Client: How does an antibody grip a site that mixes an acidic loop, a helix bearing arginine and histidines, and small nonpolar patches? The target is the putative nuclease HARBI1 from Clupeocephala, possibly just one domain of it.

Target sequence: MCPSGFPNVIGAIDCTHVPIKAPPGPNEGDFVNRKGFHSVNVQMVCDSMFHITNVEAKWPGSVHDSRIFRESHLCTLFERGDFDGILLGDRGYACRQYFMTPFPEPNPGPQTRYNAALARTRARIEMTFGQLKGRFQCLKSLRVAPDRACDIIVACAILHNIATIRKERTPVVGVQPDDDLQPVHLDQPSGRAARDRIVEHHFSI

Starting antibody Fv: VH: QVQLKESGPGLVAPSQSLSITCTVSGFSLTNFRVNWVRQPPGKGLEWLGMIDQQGTASYNSALKSRLSISKDNSKSQVFLKMNSLHTDDTARYYCARGANYRLRYWGQGTTLTVSS VL: DIQMTQSPASLSASVGETVTITCRASGNIDYFLAWYQQKQGKSPQLLVYYASKLADGVPSRFSGSGSGTQYSLKINSLQPEDFGSYYCQHGDFTSLTFGGGTKLEIK

Folding the sequences together gives this model.
Amino acid sequence: MCPSGFPNVIGAIDCTHVPIKAPPGPNEGDFVNRKGFHSVNVQMVCDSMFHITNVEAKWPGSVHDSRIFRESHLCTLFERGDFDGILLGDRGYACRQYFMTPFPEPNPGPQTRYNAALARTRARIEMTFGQLKGRFQCLKSLRVAPDRACDIIVACAILHNIATIRKERTPVVGVQPDDDLQPVHLDQPSGRAARDRIVEHHFSI
Amino acid sequence: QVQLKESGPGLVAPSQSLSITCTVSGFSLTNFRVNWVRQPPGKGLEWLGMIDQQGTASYNSALKSRLSISKDNSKSQVFLKMNSLHTDDTARYYCARGANYRLRYWGQGTTLTVSS
Amino acid sequence: DIQMTQSPASLSASVGETVTITCRASGNIDYFLAWYQQKQGKSPQLLVYYASKLADGVPSRFSGSGSGTQYSLKINSLQPEDFGSYYCQHGDFTSLTFGGGTKLEIK
């Protein structure tokens, strides 16, 4: 029996932009995201207790979430068998056998229930970003070079986990969702098939 | 490090029930699924089923009516039960741990002979 | 369910030759395919995962390739220790399916 309606969920995954000072030199444009400001694009995974279980803080702001995952150590670990279960992500990611994403145009009934359950479960990573940025105000604008920004982001993630374990009061700060979930990839057919089986077996009443 | 070991009765009469235990070490049954695979003498591998981290089992559809997979997380044990045995169920039975689609770690297997 | 068709069922070759075993899926499996080697009297051992990635400790003379529904395992410069049975396999979090196997015999 799956409490979230999904088979064993490893975590919810998403990326967040951390604004930085424009770096000097010829690579400055690599850090400009689609909203026109300089950032580092940071991938994180959280569990049901709001613990950050994985951080990828090394990518310029122009790099899309799907590429960050595809080229991440985390992706390698899933393929090597270090984890057994699924990740939940938004429409910015490719659907894979171990990576569930929402239907863009769900049929009424089971697919709509699947999308609703996915959104509720994924709310954890959005809340985690809000908690992280609420606790560590510097993450709203880091006035340092990209390599220093990445070190600070990782340190903040570690301190977030310590604070969460100790149940310290965390400021609630809204994190705006991505304004533009532009697909830069195609779902894998086997991922779509696995998604359909989840709908059939877990969301069909 | 990661180890799986099967133990079972060896010889069983037709129409009786099989119970095989897979004892695991080097990982937690709360983190990984365990699969059962059998191999009749001189034949290929046949997946029987698996049990997930939450204790929910999935089965090969051809054998589903006769199979039951359960586990005890505290004992690090997974149990395979098969009812109404036939001589065709004579095989080597393996437990294996994988991740999503592949089976990286296998037990040495235990042989079941079904004969009257 | 995905069905896996493996060919040939048996194969004879000499040491030093190159052999290829093929596997066809009944639907697109997007590289989620593994290859196993099984020596006489032993448990299967993972050789290749994600269609083309070698498992730890597997000699580089083994290689996997393919996409969509068609996949292959190639063994270059066949060694005496390579004889045995080979299986392809696809699966997801709900079910697994093995190919019928290929028995590789050394001439």

Consultant: It has to satisfy opposite charges and exposed backbone while covering the nonpolar surface. All the structures and outcomes here are computed predictions, untested by experiment. H: and L: mark the antibody's heavy and light chains, and unprefixed residues belong to the target. Numbering runs sequentially along each chain.

At the start, H:Arg33 forms a salt bridge with Asp84, H:Phe32 rests against that aspartate, and the light chain reaches Gln97, Pro189 and Arg197. Each variant is compared with the reference, the best design so far.

Client: What does H:S28P/L:G91S do?

Consultant: H:Ser28, in CDR-H1, has no stable contact, while the backbone of L:Gly91, in CDR-L3, hydrogen-bonds to Gln97. The pair is expected to help and becomes the reference. Neither new residue holds the target steadily, but the pose shifts, bringing H:Asn100 against Asp84 and L:Tyr31 against Pro189. Both mutations restrict backbone freedom and may settle the loops, though their effects cannot be separated.

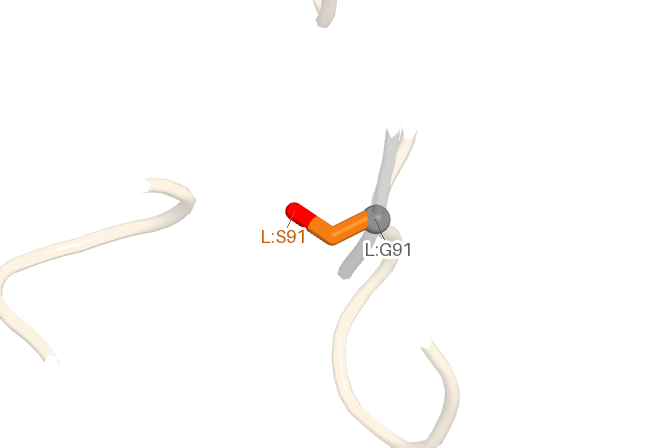
L:G91S, with the old binder laid onto the new pose and the old side chain gray, the new orange; target residues, blue in these close-ups, are too distant to appear here. The close-ups each come from a single predicted structure, whose polar contacts are dashed; a bond that most other predictions lack is treated as absent in the text.

Client: And H:N31Y?

Consultant: H:Asn31, in CDR-H1, only grazes Asp84. Tyrosine is expected to hurt, so the reference stays. It merely brushes Thr53 and Asp84, and such faint contacts do not explain the loss.

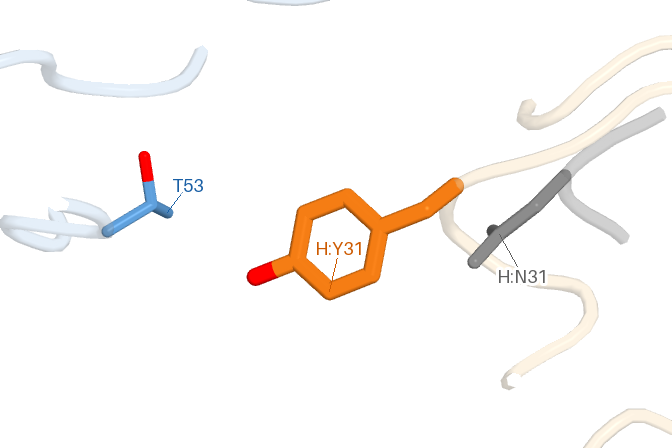
H:N31Y beside target Thr53.

Client: How about H:F32L/H:R33A/H:A99G/H:R104G?

Consultant: H:Phe32 lies against Asp82, Phe83 and Asp84, and H:Arg33 holds Asp84 through both charge and backbone. In CDR-H3, H:Ala99 touches Gly81 and H:Arg104 has no lasting contact. This set is expected to hurt badly and is dropped. No reliable pose emerges. Removing the ring and positive charge facing the acidic loop is a plausible cause, but no single mutation can be blamed.

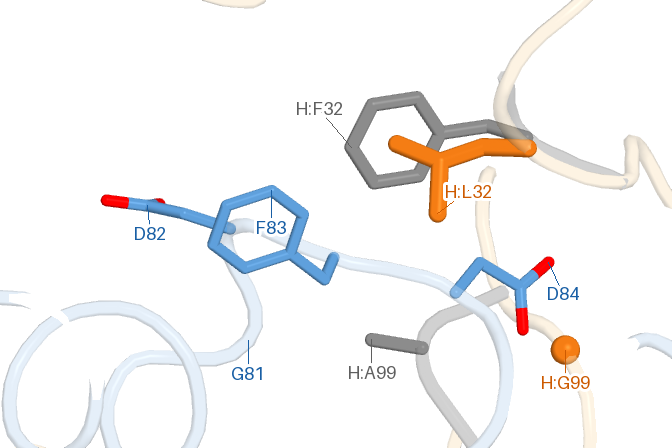
H:F32L and H:A99G laid onto the earlier pose, with target Gly81, Asp82, Phe83 and Asp84.

Client: What happens with H:Q53H?

Consultant: H:Gln53, in CDR-H2, hydrogen-bonds to Asn8 and the Asp84 backbone. The swap is expected to hurt, so glutamine stays. Histidine keeps a bond to Asn8 but loses the one to Asp84, and L:Tyr31 leaves Pro189. A flexible amide probably bridges the two target loops more easily than a ring.

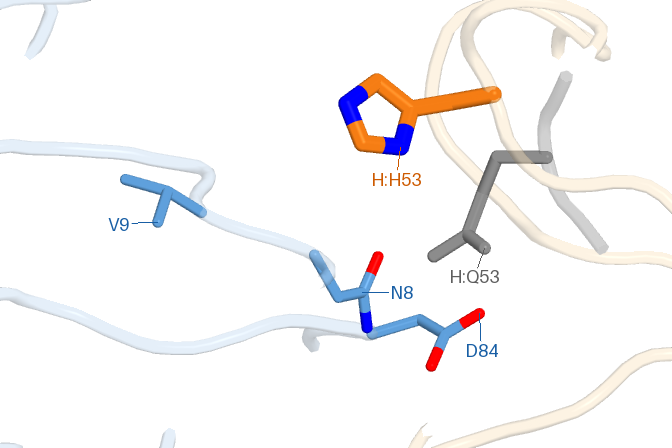
H:Q53H with target Asn8, Val9 and Asp84.

Client: What about H:T30R?

Consultant: H:Thr30, in CDR-H1, makes no steady contact. Arginine is expected to help, giving a new reference. It has no steady partner either, but L:Phe93 gains His201, and H:Gln53 now leans on Asn8 instead of bonding to it. Extra positive charge may suit the acidic loop from a distance, although no direct contact shows this.

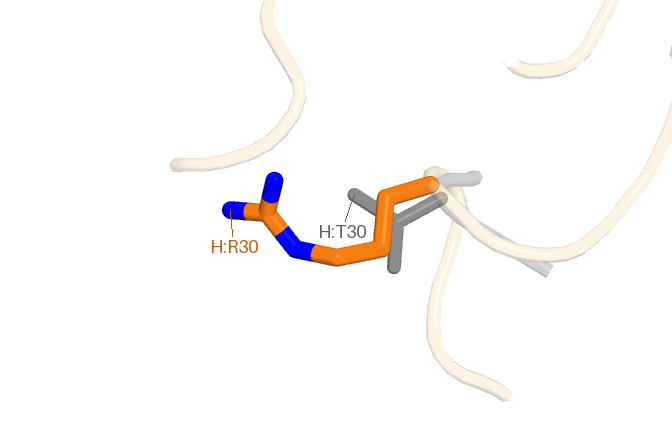
H:T30R, with no target residue near enough to draw.

Client: How does L:F32I/L:D56S/L:S91G/L:F93L fare?

Consultant: L:Phe32, in CDR-L1, covers Ala193, Ala194 and Arg197, and L:Asp56, in CDR-L2, touches Arg80. In CDR-L3, L:Ser91 skims Arg197, while L:Phe93 sits against Pro7, Arg197, Ile198 and His201. Together the mutations are expected to hurt severely, and none is kept. L:Ile32 and L:Leu93 still find nonpolar partners, but neither reaches Arg197, and the leucine also loses Pro7 and His201. L:Ser56 and L:Gly91 hold nothing steadily. Flat rings likely suit arginine and histidine better than branched chains do, though the other mutations may contribute.

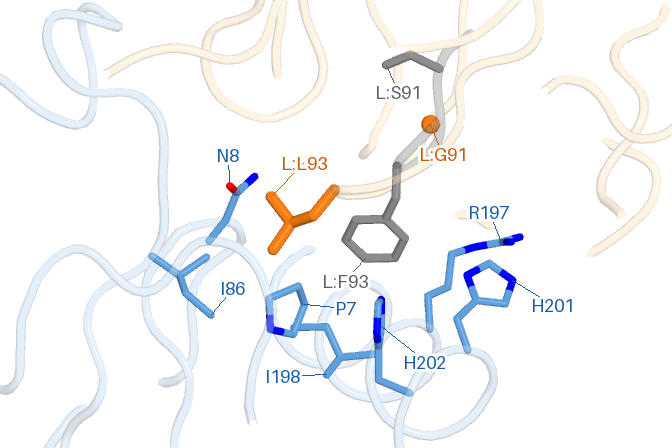
L:F93L and L:S91G with target Pro7, Asn8, Ile86, Arg197, Ile198, His201 and His202.

Client: And L:Y31P?

Consultant: L:Tyr31, in CDR-L1, rests on Pro189 and Ser190. Proline is expected to make little difference, and the reference stands. It trades Pro189 for Ala193 and Ala194, and the L:Asp30 backbone gains a bond to Arg197, while H:Arg102 loses its bond to Glu79. Gains and losses seem to cancel.

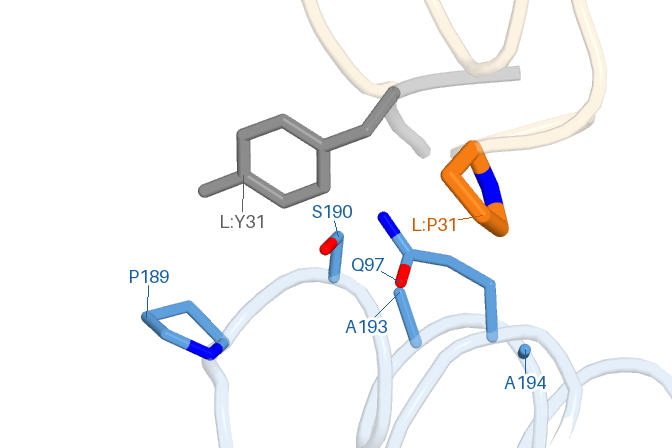
L:Y31P with target Gln97, Pro189, Ser190, Ala193 and Ala194.

Client: What does L:I29T change?

Consultant: L:Ile29, in the same loop, hydrogen-bonds to Arg197 through its backbone. The expected effect is neutral, so isoleucine remains. Threonine keeps the bond, presumably because it does not involve the side chain.

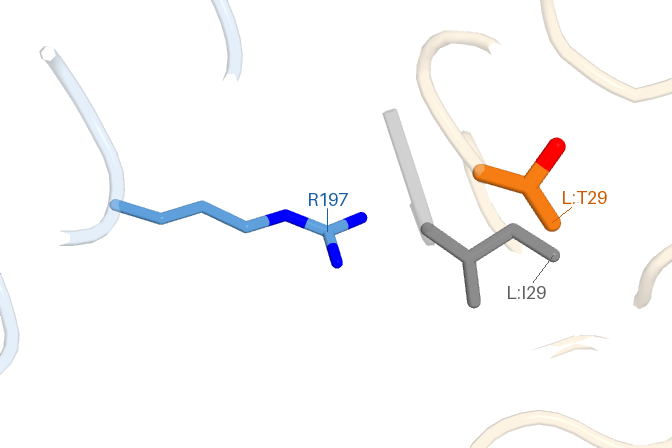
L:I29T with target Arg197.

Client: How about H:G98N?

Consultant: H:Gly98, in CDR-H3, is only in glancing contact with Asp84. This mutation is expected to help, and the variant takes over as the reference. Asparagine's contact is just as faint, so the interface offers no explanation. Replacing glycine might steady the loop.

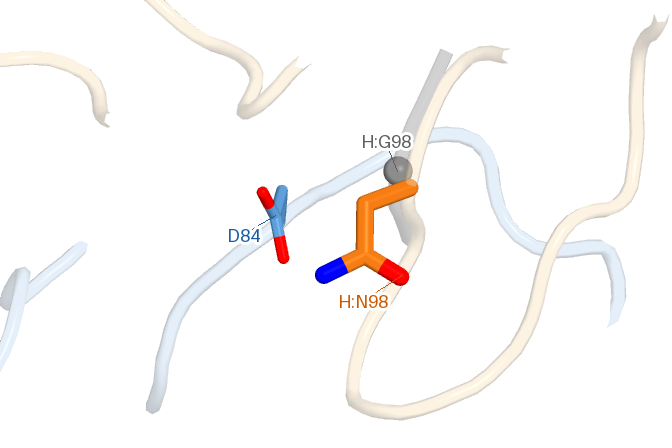
H:G98N with target Asp84.

Client: And H:N31F/L:A51L?

Consultant: H:Asn31 now brushes Asn8 and Asp84, and L:Ala51, in CDR-L2, has no stable contact. The pair is expected neither to help nor to hurt, and is not adopted. H:Phe31 only grazes Asp84, and L:Leu51 finds no partner. Since a ring is tolerated here, bulk alone seems an unlikely reason for the earlier tyrosine result, though the surrounding sequence differs.

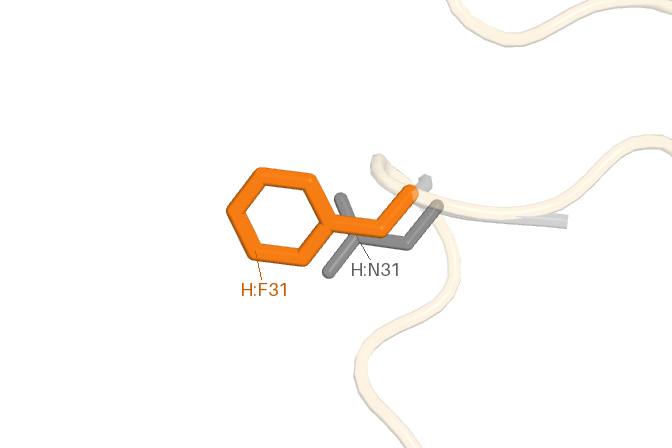
H:N31F, with no target residue within drawing range.

Client: What comes of H:R97G/L:I29P/L:D30G/L:Y49D?

Consultant: H:Arg97, at the base of CDR-H3, bonds to the Gly81 backbone. L:Ile29 has its backbone bond to Arg197, L:Asp30 touches Ala193, and the framework residue L:Tyr49 hydrogen-bonds to Glu79. The combination is expected to hurt greatly, leaving the reference in place. The prediction settles on no trustworthy pose. L:Asp49 may repel Glu79, and the glycines and proline could distort their loops, but these causes cannot be told apart.

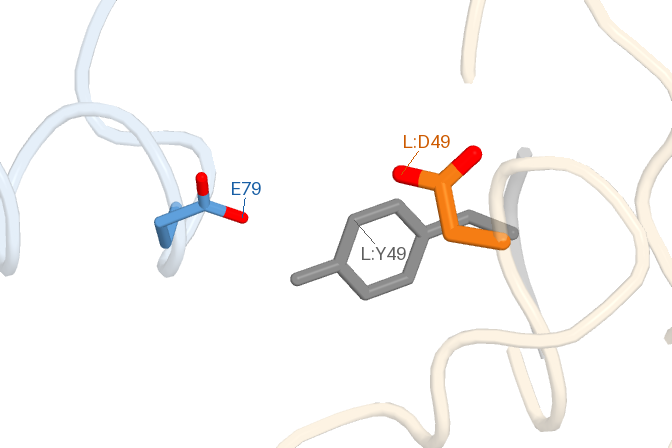
L:Y49D laid onto the earlier pose, with target Glu79.

Client: What about L:A51L alone?

Consultant: The alanine has no lasting hold on the target. No real change is expected, and the reference is retained. Leucine makes no steady contact either. L:Tyr49 loses a hydrogen bond to Glu79, which suggests that bond is dispensable.

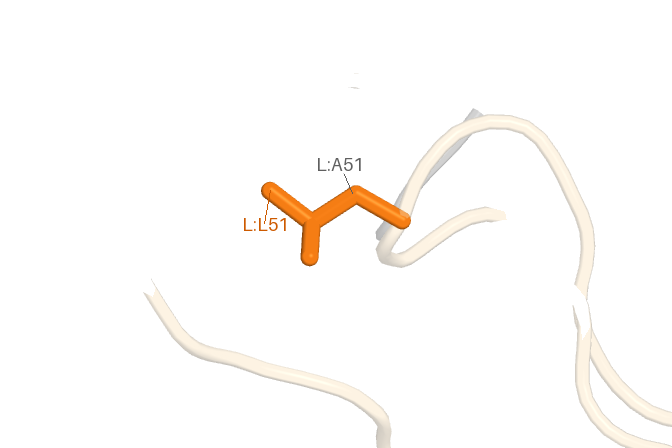
L:A51L, with no target residue close enough to show.

Client: And L:I29V?

Consultant: Again, the isoleucine meets Arg197 through its backbone. Valine is expected to leave things about level and is not carried forward. Like threonine, it preserves the bond, so either smaller branched side chain appears acceptable.

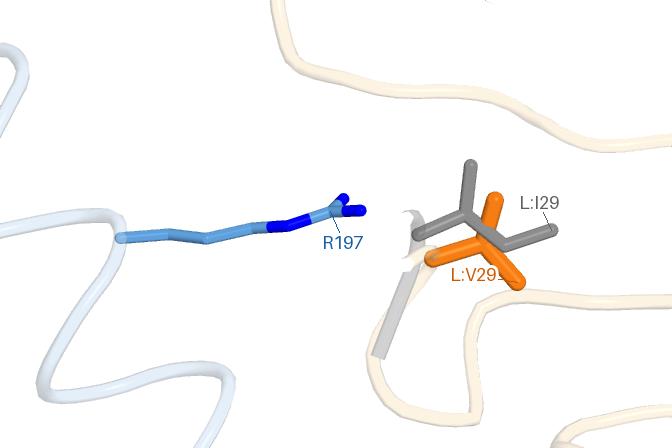
L:I29V with target Arg197.

Client: How does L:Y31V do?

Consultant: The tyrosine still lies on Pro189 and Ser190. Here the mutation is expected to hurt, so tyrosine stays. Valine keeps only Ser190, and H:Gln53 loses contacts with Asn8 and Asp84. Proline also gave up Pro189 but picked up the helix alanines, so valine may suffer from gaining nothing in return.

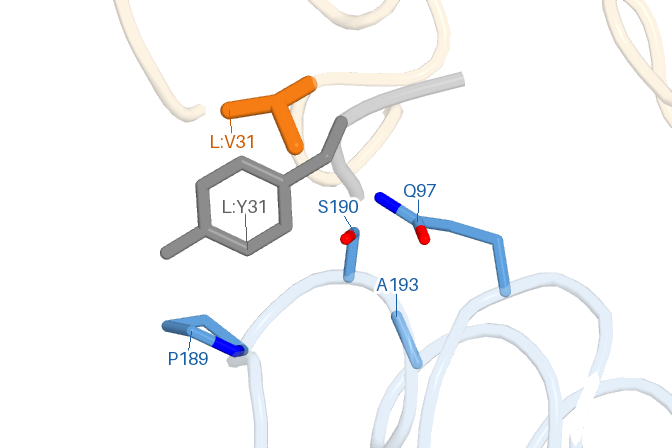
L:Y31V with target Gln97, Pro189, Ser190 and Ala193.

Client: What about H:S58Y/L:Y50F/L:A51L/L:L96W?

Consultant: L:Tyr50, in CDR-L2, lies against Gln97. H:Ser58 in CDR-H2, L:Ala51 and L:Leu96 in CDR-L3 have no steady contacts. The set is expected to help and becomes the reference. L:Phe50 keeps Gln97, so the hydroxyl seems unnecessary, and the other new residues have no stable target partners. H:Gln53 regains its bond to Asn8, while the light chain sheds some contacts. The larger side chains may brace the loops, but no one mutation earns the credit, and L:A51L alone was neutral.

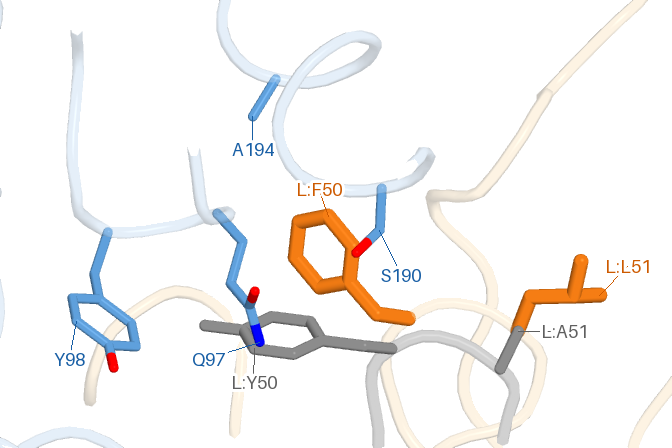
L:Y50F and L:A51L with target Gln97, Tyr98, Ser190 and Ala194.

Client: Which design comes out best overall?

Consultant: The one carrying H:S28P/H:T30R/H:S58Y/H:G98N/L:Y50F/L:A51L/L:G91S/L:L96W. It is predicted to be far better than the start, with a confidently modelled interface.

Final Fv: VH: QVQLKESGPGLVAPSQSLSITCTVSGFPLRNFRVNWVRQPPGKGLEWLGMIDQQGTAYYNSALKSRLSISKDNSKSQVFLKMNSLHTDDTARYYCARNANYRLRYWGQGTTLTVSS VL: DIQMTQSPASLSASVGETVTITCRASGNIDYFLAWYQQKQGKSPQLLVYFLSKLADGVPSRFSGSGSGTQYSLKINSLQPEDFGSYYCQHSDFTSWTFGGGTKLEIK

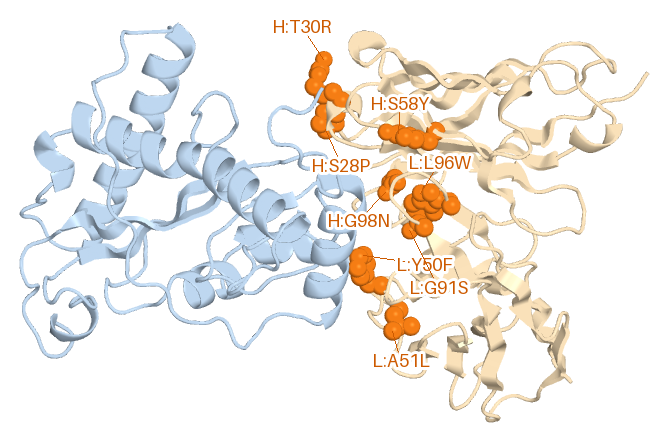
The final complex, with the target pale blue, the binder pale orange and side chains that differ from the start as orange spheres.

Client: So what does this target want from a binder?

Consultant: At the acidic loop, the predictions favor positive and polar partners: H:Arg33 pairing with Asp84, H:Arg97 and H:Arg102 bonding to the Gly81 and Glu79 backbones, H:Asn100 meeting Asp84 and Gly85, and flexible H:Gln53 bridging to Asn8. The ring of H:Phe32 covers Asp82 through Asp84.

Along the helix they favor aromatic rings, with L:Tyr31 at Pro189, L:Phe32 over Ala193, Ala194 and Arg197, and L:Phe93 against Arg197, Ile198 and the histidines. Nearby, L:Phe50 covers Gln97, and the L:Ser91 backbone bonds to Arg197. The gains come largely from positions with little direct contact, perhaps by supporting these residues.

The predictions argue against H:Tyr31, H:His53 and L:Val31. They also discourage stripping the interface arginines and phenylalanines or placing an acid beside Glu79, although that evidence comes only from combined mutations.